A lone tryptophan lies among the aliphatic, polar and charged side chains of a helical site on the target, a DUF4286 family protein. The binder is an antibody Fv, made of a VH and a VL chain. Every structure and binding effect described here is computed rather than measured.

Target sequence: MEVKESTANEMLYNVTVSIEPSLEPDWLLWMQTIHIPEVLKTQCFSRCVLSKVNGNEPNECTYSILYWAKDQVALNHYFNTYAEELQQQHKLRYDGNFVAFRTTMDLINTILA

Starting design: VH: QVQLQESGAELVRPGASVKLSCKASGYIFRHYRMNWVKQRPGQGLEWIGNINPYFGGTNYNQKFKDKATLTVDKSSNTAYIQLSSPTSEDSAVYYCTRFDIYDNYWGQGTTLTVSA VL: DIQLTQSPALMSASPGEKVTMTCSASSSVLVLYWYQQKPRSSPKPWIYLTSNLSSGVPARFSGSGSGTSYSLTISSMEAEDAATYYCQQFTNYDVTFGGGTKLELK

The predicted pose of the binder on its target:
């Protein structure tokens, strides 16, 4: 009988960012090539999904950046060690031109079709 | 204005460890990874790796993982590359470079000669 | 790792000729960069974000492409354009250079 690895309590970390529309192309490229990779290189997260939030307003530039952490320990390590400086990296570049909202979530289940 | 000032040319014997430096100015050092690139005479550009100056985290090209060690000194805004057990294959120009989506800056290069 | 293959490795052009060189990626990249390098000099940024000319680059240069296929074009060769050109990408902070295209004046 093969021993199965016990299921860890995965955590999700979502950052919702609204970016000034004139900066959207710059921000998207920087996020994908520099910032999200920096966050993943901390090894606190295994995956990131970047999505544009579809809204009813023209010119709305709101995005979800969703990260997967192995467990609460990994997520706490990120916040205690890396988060402040990585958030400063973003702020230095875009301050005055964005708002961000941050949410942590317990992953209940992933259900495939 | 961004400047990357590399150390002067080095002549070393095979096996004698060597450490090259790159002093950065004109930007916030801790917010950009520093990259190192090798170019042998008449050859192309090879990326060695980079280092996050604030956290110290490194990425290496697998080819150089056992050859190069990247470090920084945050107080002097200086990045270093240390080459272990140099051979004639390590004779090259070594560049430090800072990549960003718009602005890519290169040092002037340091020539390393490993002589028997 | 993403591999970049530049073609041709060596080419010649006379003044006034159109020059096109290519850079192929083993998997899709978002953007591509080009550098010009002359002997005994560091590489100089030439084209950034696939199609934008770096400061001081003559308007006869252009870059294009997407996905896995990119090119650098000189609409009319000039003697000063003789150099080696490298393409470069970075994805997930991993950096790759192409092997270079050496362009000689004929």
């Amino acid at each position: 009988m093969e021993v199965k690895e016990s299921t860890a309590n995965e955590m999700l970390y979502n950052v919702t960012v609204s970016i000034e529309p004139s900066l959207e192309p710059d921000w998207l490229l920087w996020m994908q090539t520099i910032h999200i990779p920096e966050v993943l290189k901390t090894q606190c997260f295994s995956r990131c999904v970047l999505s544009k939030v579809n809204g009813n307003e023209p010119n709305e530039c709101t995005y979800s950046i969703l990260y997967w952490a192995k467990d609460q320990v990994a997520l706490n390590h990120y916040f205690n060690t890396y988060a402040e400086e990585l958030q400063q990296q973003h702020k230095l570049r875009y301050d005055g031109n964005f708002v961000a909202f941050r949410t942590t979530m317990d992953l209940i289940n992933t259900i495939l079709a | 204005q961004v400047q990357l000032q590399e150390s002067g040319a080095e002549l070393v014997r095979p096996g004698a460890s060597v450490k090259l430096s790159c002093k950065a100015s004109g930007y916030i050092f801790r917010h950009y990874r520093m990259n190192w690139v090798k170019q042998r005479p008449g050859q192309g550009l090879e990326w060695i790796g980079n280092i996050n100056p604030y956290f110290g985290g490194t990425n290496y090209n697998q080819k150089f993982k056992d050859k190069a060690t990247l470090t920084v000194d945050k107080s002097s805004n200086t990045a270093y590359i240390q080459l272990s057990s140099p051979t004639s294959e390590d004779s090259a120009v070594y560049y430090c470079t800072r990549f960003d989506i718009y602005d890519n800056y290169w040092g002037q290069g340091t020539t390393l000669t490993v002589s028997a | 790792d993403i591999q970049l293959t530049q073609s041709p490795a060596l080419m010649s052009a006379s003044p006034g000729e159109k020059v096109t060189m290519t850079c192929s990626a083993s998997s899709s990249v978002l953007v591509l960069y080009w550098y010009q390098q002359k002997p005994r000099s560091s590489p100089k940024p030439w084209i950034y974000l696939t199609s934008n000319l770096s400061s001081g680059v003559p308007a006869r240069f252009s870059g294009s492409g997407s996905g896995t296929s990119y090119s650098l074009t000189i609409s009319s060769m000039e003697a000063e354009d003789a150099a080696t050109y490298y393409c470069q990408q970075f994805t997930n902070y991993d950096v790759t250079f192409g092997g270079g295209t050496k362009l000689e004046l004929k």

Numbering runs sequentially along each chain and follows no antibody convention. Binder residues are marked VH or VL, and unmarked residues belong to the target. Each variant is made from, and compared with, the working design, meaning the best so far.

## VH His31Phe

VH His31, in CDR-H1, hydrogen-bonds to Glu85. Changing it to phenylalanine is, by prediction, a probable improvement. The new ring lies against Gln89 and Leu92, and covering this partly nonpolar stretch of helix seems to be worth more than the hydrogen bond. The change joins the working design.

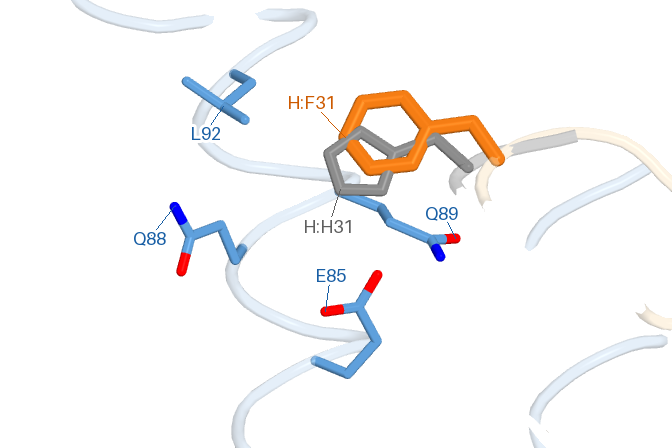
VH His31Phe is shown with the old side chain in gray, the new one in orange, and the target's Glu85, Gln88, Gln89 and Leu92 in blue. Throughout, dashed lines are the polar contacts of just the one model drawn; the text goes by what most predictions agree on, which may be fewer bonds.

## VH Arg30Asn

Next door, VH Arg30 rests against Glu85 and forms a salt bridge with it. The computed binding call for asparagine is a loss. Shorter and neutral, it only grazes Glu85, so the missing charge pair is the likely cost. The arginine stays.

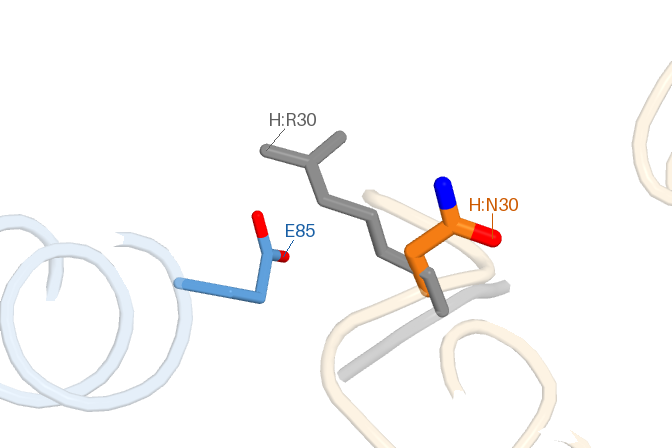
VH Arg30Asn is shown beside the target's Glu85.

## VL Phe90Tyr

VL Phe90, in CDR-L3, touches Ile34. The tyrosine variant is predicted to bind more weakly than the working design and is dropped. Its ring meets both Thr33 and Ile34, so lost contact is no explanation. The added hydroxyl may give up water without finding a partner.

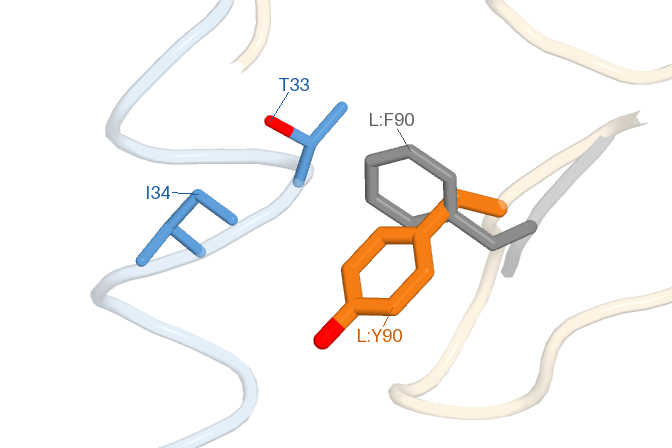
VL Phe90Tyr is shown with the target's Thr33 and Ile34.

## VL Leu30Ile, Leu49Phe and Tyr93His

Each VL loop changes here. VL Leu30 touches Gln32 and Thr33, VL Leu49 touches Leu29, and VL Tyr93 lies on Ile34 and Glu38. The prediction for the set is a probable impairment, and a large one.

VL Ile30 keeps only Thr33, VL Phe49 still meets Leu29, and VL His93 shifts to Lys41. Thinner coverage of the helix may be responsible, but no single change can be blamed, and none is kept.

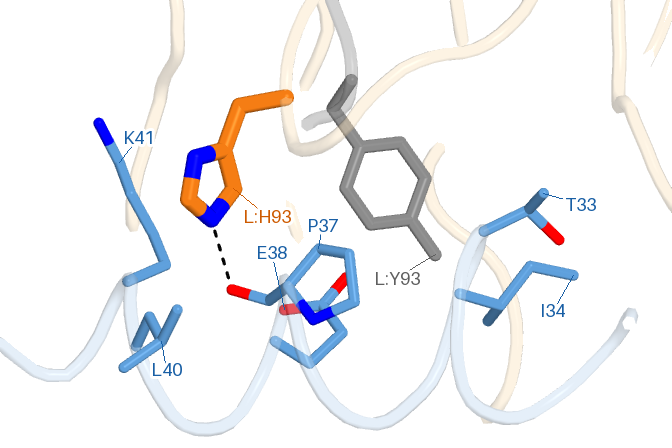
VL Tyr93His is shown among target residues including Ile34, Pro37, Glu38 and Lys41.

## VH Phe31Ser

Serine replaces VH Phe31, the ring that covers Gln89 and Leu92. The modelled binding call is a large loss, and the variant cannot be placed reliably on the target. A small polar side chain presumably cannot supply the nonpolar surface this patch favors. Phenylalanine remains.

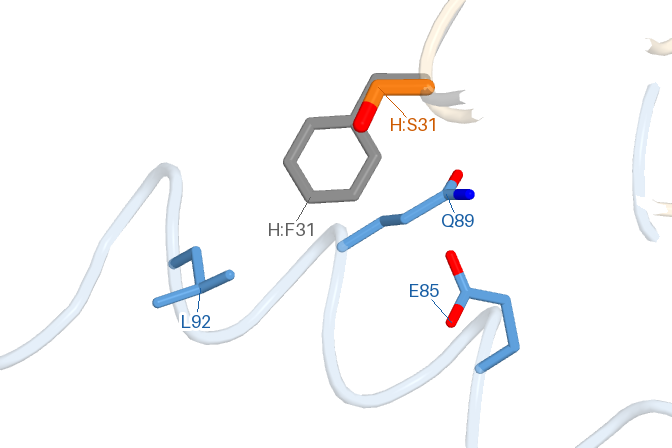
VH Phe31Ser is laid onto the earlier design's pose, near the target's Glu85, Gln89 and Leu92.

## VH Tyr54Leu and Tyr102Ser, VL Tyr93Ile

VH Tyr54, in CDR-H2, leans on Glu85, while VH Tyr102, in CDR-H3, touches and hydrogen-bonds to Asp26. VL Tyr93 contacts Ile34 and Glu38. The variant replacing all three is expected to bind about as well as the working design, which stays as it is.

VH Leu54 still meets Glu85, VH Ser102 has no lasting contact, and VL Ile93 moves to Pro37 and Lys41. Elsewhere, VH Thr58 gains a backbone hydrogen bond to Lys41, and VH Ile101 and VL Thr91 pick up Thr33. Packing is lost between VH Arg33 and Glu38, VH Phe55 and Glu85, and VL Phe90 and Ile34. These gains and losses may cancel, so the individual changes need not be neutral.

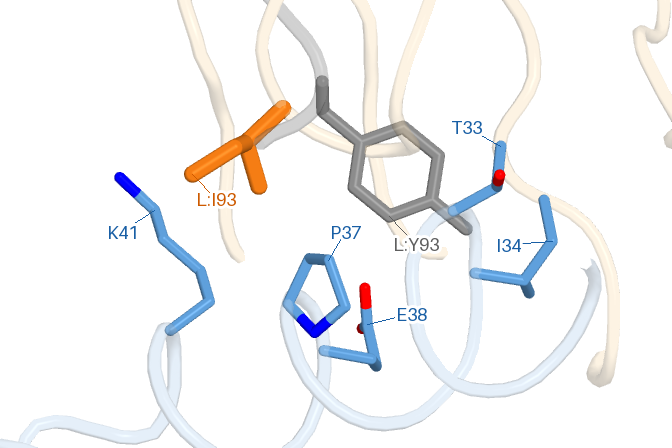
VL Tyr93Ile is shown with the target's Thr33, Ile34, Pro37, Glu38 and Lys41.

## VH Asn52Asp and Tyr102Gly, VL Tyr93Phe

VH Asn52, in CDR-H2, hydrogen-bonds to Glu38, VH Tyr102 engages Asp26, and VL Tyr93 rests on Ile34 and Glu38. Changing them together comes out as a probable severe impairment of predicted binding, and the variant is discarded.

No dependable bound arrangement emerges. Aspartate could repel Glu38, and glycine could loosen CDR-H3, but the effects cannot be separated.

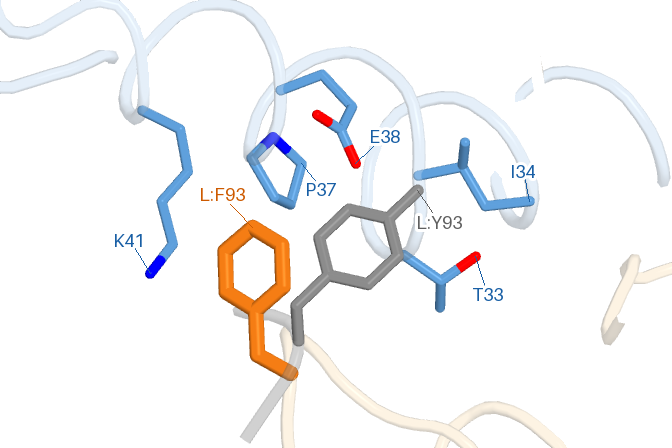
VL Tyr93Phe is shown near the target's Thr33, Ile34, Pro37, Glu38 and Lys41.

## VH Asn52Ser

Here VH Asn52, the hydrogen-bond partner of Glu38, changes alone. The computed call for serine is a large loss of binding, with the position on the target left uncertain. Serine may be too small to reach Glu38 or to support the surrounding loop. The working design keeps asparagine.

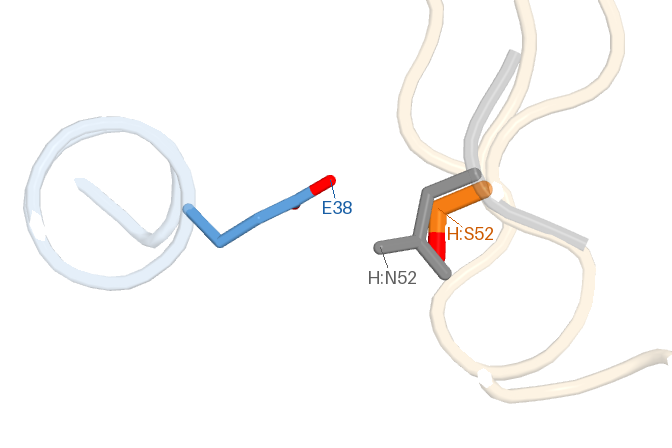
VH Asn52Ser is shown beside the target's Glu38.

## VH Asn59Gln

VH Asn59, also in CDR-H2, hydrogen-bonds to Lys41. The glutamine variant, longer by one methylene, is predicted to be a weaker binder and is set aside. The hydrogen bond survives and VH Phe31 adds contact with Glu85, so the contacts do not explain the decline.

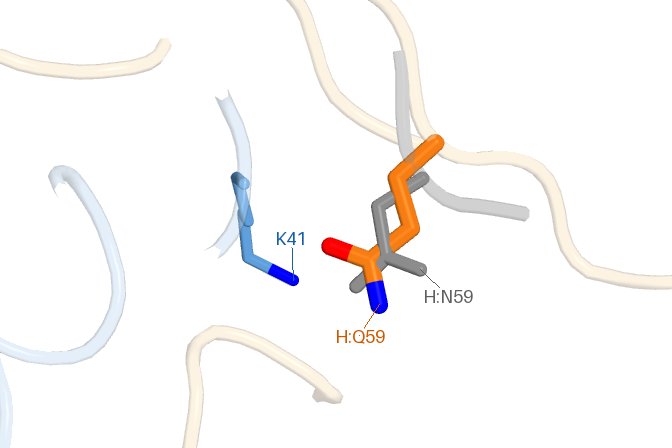
VH Asn59Gln is shown beside the target's Lys41.

## VH Phe55Tyr

VH Phe55, in CDR-H2, nestles against Tyr82, Glu85 and Leu86. Tyrosine here is modelled as a probable impairment. It keeps Tyr82 and Glu85 and hydrogen-bonds to the Tyr82 backbone, while VH Phe31 gains Glu85. Contact with Leu86 disappears, however, which suggests that the nonpolar fit matters more than the added bond. Phenylalanine stays.

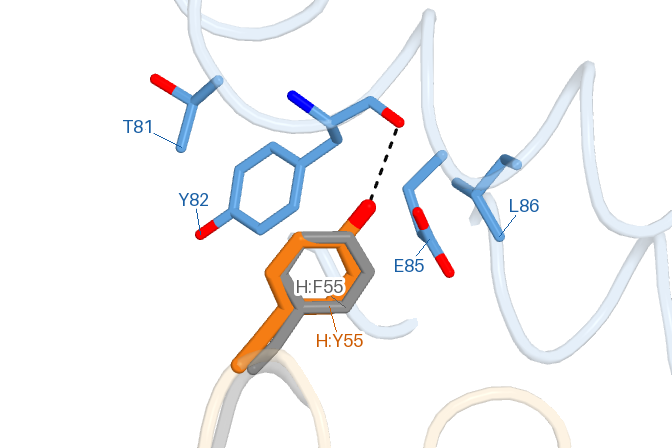
VH Phe55Tyr is shown with the target's Thr81, Tyr82, Glu85 and Leu86.

## VH Phe55Ile and Ile101Ser, VL Phe90Glu

VH Phe55 touches Tyr82, Glu85 and Leu86, VH Ile101 in CDR-H3 sits on Leu29 and Trp30, and VL Phe90 meets Ile34. The predicted binding call for replacing them is a large loss, with no trustworthy bound structure. Shrinking one hydrophobic side chain and making the others polar or charged probably strips away nonpolar contact, though each change's share is unknown. None is carried forward.

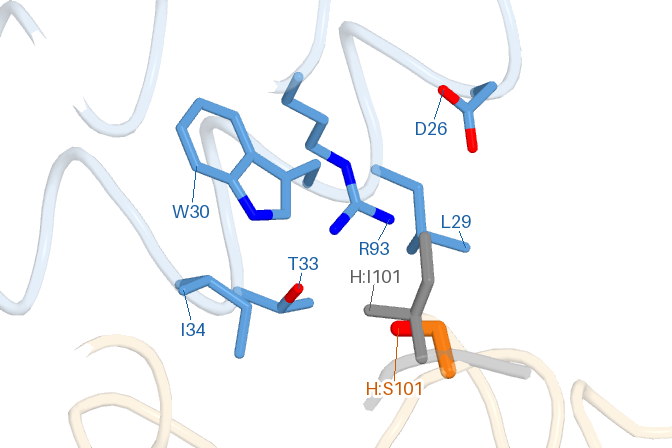
VH Ile101Ser is laid onto the earlier design's pose, among target residues including Leu29, Trp30 and Ile34.

## VL Asn92Glu

VL Asn92, in CDR-L3, only brushes Pro37 and Lys41. The glutamate variant is expected to bind far more weakly than the working design and is dropped.

VL Glu92 makes a main-chain hydrogen bond with the Thr33 backbone and lies against Ile34 and Glu38, both of which VL Tyr93 loses. Its negative charge ends up close to that of Glu38. Repulsion and the displaced tyrosine plausibly outweigh the new contacts.

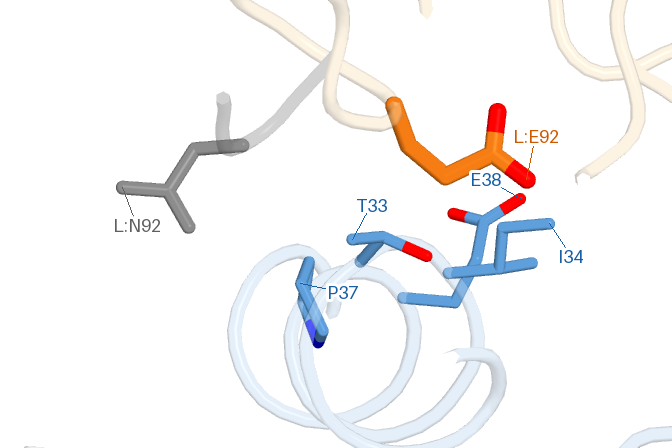
VL Asn92Glu is shown with the old binder laid onto the new pose, near the target's Thr33, Ile34, Pro37 and Glu38.

## VL Tyr93Leu

VL Tyr93, which contacts Ile34 and Glu38, now changes by itself. The prediction for leucine is a probable improvement. It retains those partners and adds Pro37 and Lys41. The branched side chain seems to fit between successive helical turns better than a flat ring, and even glutamate and lysine offer it nonpolar carbon along their stems. Leucine enters the working design.

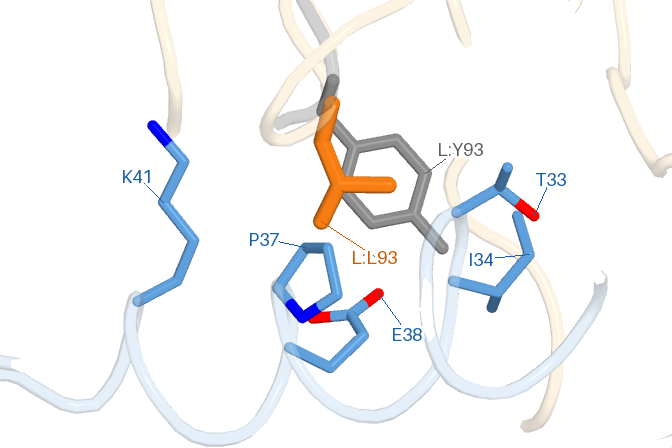
VL Tyr93Leu is shown with the target's Thr33, Ile34, Pro37, Glu38 and Lys41.

## VH Arg30Pro and Phe31Leu, VL Leu93Tyr

VH Arg30 pairs with Glu85, VH Phe31 covers Gln89 and Leu92, and VL Leu93 spans Ile34, Pro37, Glu38 and Lys41. The computed binding call for this combination is a large loss.

VH Pro30 makes no stable contact, and VH Leu31 reaches only Leu92. VL Tyr93 touches Pro37 and Lys41 and hydrogen-bonds to their backbone. Earlier single changes favor each of the replaced residues, so all three changes may contribute. The working design stands.

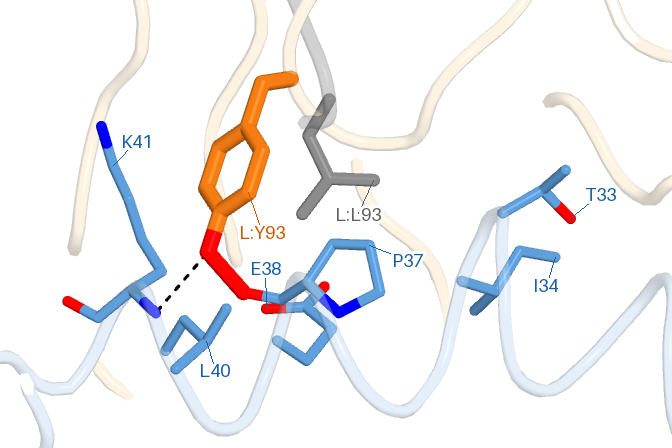
VL Leu93Tyr is shown among target residues including Ile34, Pro37, Glu38 and Lys41.

## VH Met34Val

VH Met34, in CDR-H1, has no persistent contact with the target. The valine variant is predicted to bind much like the working design and is not adopted. Valine also stays clear of the target, which probably explains the indifference.

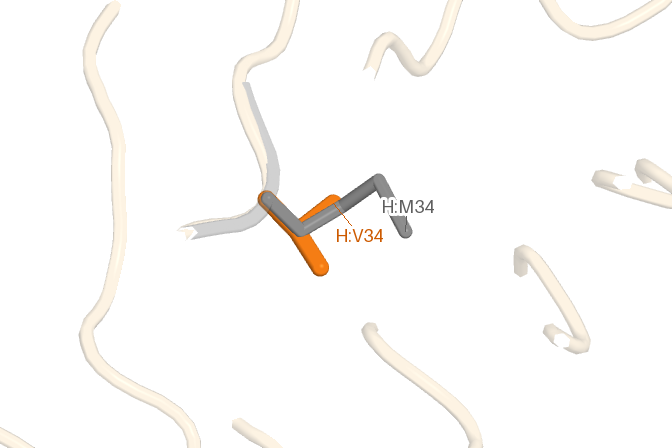
VH Met34Val is shown with no target residue close enough to draw.

## VH Asn52His and Gly57Ile, VL Thr91Asn

VH Asn52 hydrogen-bonds to Glu38, whereas VH Gly57 in CDR-H2 and VL Thr91 in CDR-L3 have no regular partner on the target. Together, the changes are modelled as a probable improvement, and all three join the working design.

VH Ile57 reaches Lys41, Thr42 and Tyr82, VH His52 only skims Glu38, and VL Asn91 makes no lasting contact. VH Phe31 also gains Gln88 and a backbone hydrogen bond to Gln89. Filling the space beside the former glycine is a plausible source of the gain, but no variant isolates it. The VH Asn52 hydrogen bond appears dispensable in this setting.

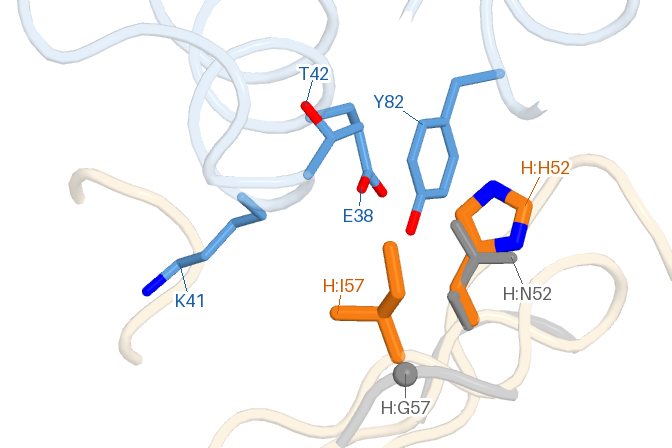
VH Gly57Ile and VH Asn52His are shown with the target's Glu38, Lys41, Thr42 and Tyr82.

## VH Phe31Ile, Tyr54Gln and Asp100Gly

VH Phe31 now engages Gln88, Gln89 and Leu92, VH Tyr54 leans on Glu85, and VH Asp100 in CDR-H3 forms a salt bridge with Arg93. The predicted binding call for these changes is a large loss, and no reliable placement is found. Removing aromatic surface and a charge pair together may leave too little to hold this helix, although the individual costs are unknown. The variant is discarded.

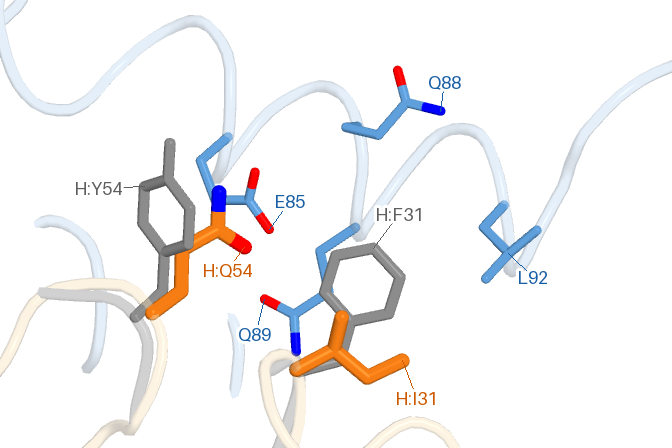
VH Phe31Ile and VH Tyr54Gln are laid onto the earlier design's pose, near the target's Glu85, Gln88, Gln89 and Leu92.

## VH Pro53Ala

VH Pro53 sits in CDR-H2 without consistently touching the target. The alanine variant is expected to be about equal to the working design in binding. Alanine likewise finds no partner, and the loop seems not to depend on proline's rigidity. The change is not kept.

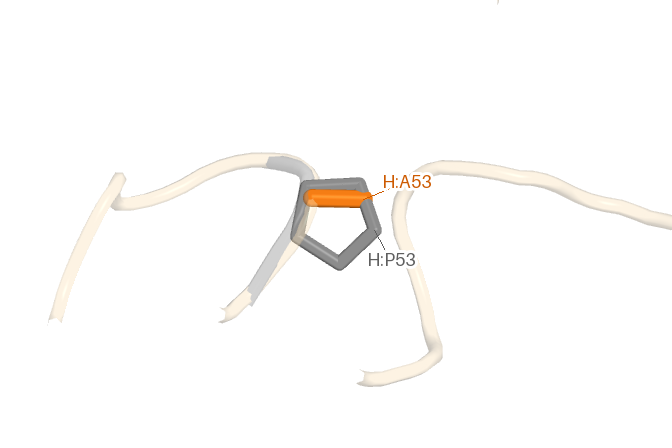
VH Pro53Ala is shown with no target residue near enough to appear.

## What the target favors

The best design carries VH His31Phe, Asn52His and Gly57Ile, with VL Thr91Asn and Tyr93Leu. It is predicted to bind far better than the starting design, and its interface is modelled with confidence.

Final design: VH: QVQLQESGAELVRPGASVKLSCKASGYIFRFYRMNWVKQRPGQGLEWIGNIHPYFGITNYNQKFKDKATLTVDKSSNTAYIQLSSPTSEDSAVYYCTRFDIYDNYWGQGTTLTVSA VL: DIQLTQSPALMSASPGEKVTMTCSASSSVLVLYWYQQKPRSSPKPWIYLTSNLSSGVPARFSGSGSGTSYSLTISSMEAEDAATYYCQQFNNLDVTFGGGTKLELK

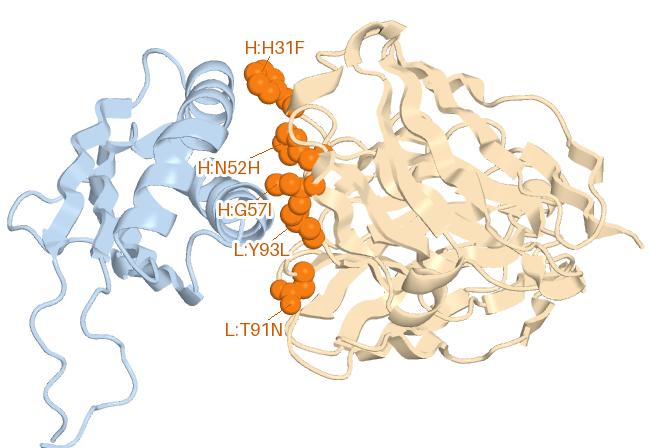
The whole final complex is shown with the target in pale blue, the binder in pale orange, and side chains that differ from the start as orange spheres.

The predictions favor well-fitted nonpolar side chains along these helices. Single changes support phenylalanine at VH 31 against Gln89 and Leu92, at VH 55 against Tyr82 and Leu86, and at VL 90 against Ile34, along with leucine at VL 93 between Ile34 and Lys41. VH Ile57 and VH His52 are favored only as part of a combination. VH Ile101 covers Leu29 and Trp30, with VL Leu30, VL Val31 and VL Leu49 on the same helix, though none of these is tested alone.

Around this packing, the favored design matches charges: VH Arg30 with Glu85, VH Arg33 with Glu38, and VH Asp100 with Arg93. Only the first pairing is probed by a single change. At VH 59, asparagine is preferred to glutamine as the partner of Lys41.

The predictions argue against serine at VH 31 or VH 52, an added hydroxyl at VH 55 or VL 90, and an acidic side chain at VL 92 near Glu38. They also discourage giving up a good nonpolar fit for an extra hydrogen bond.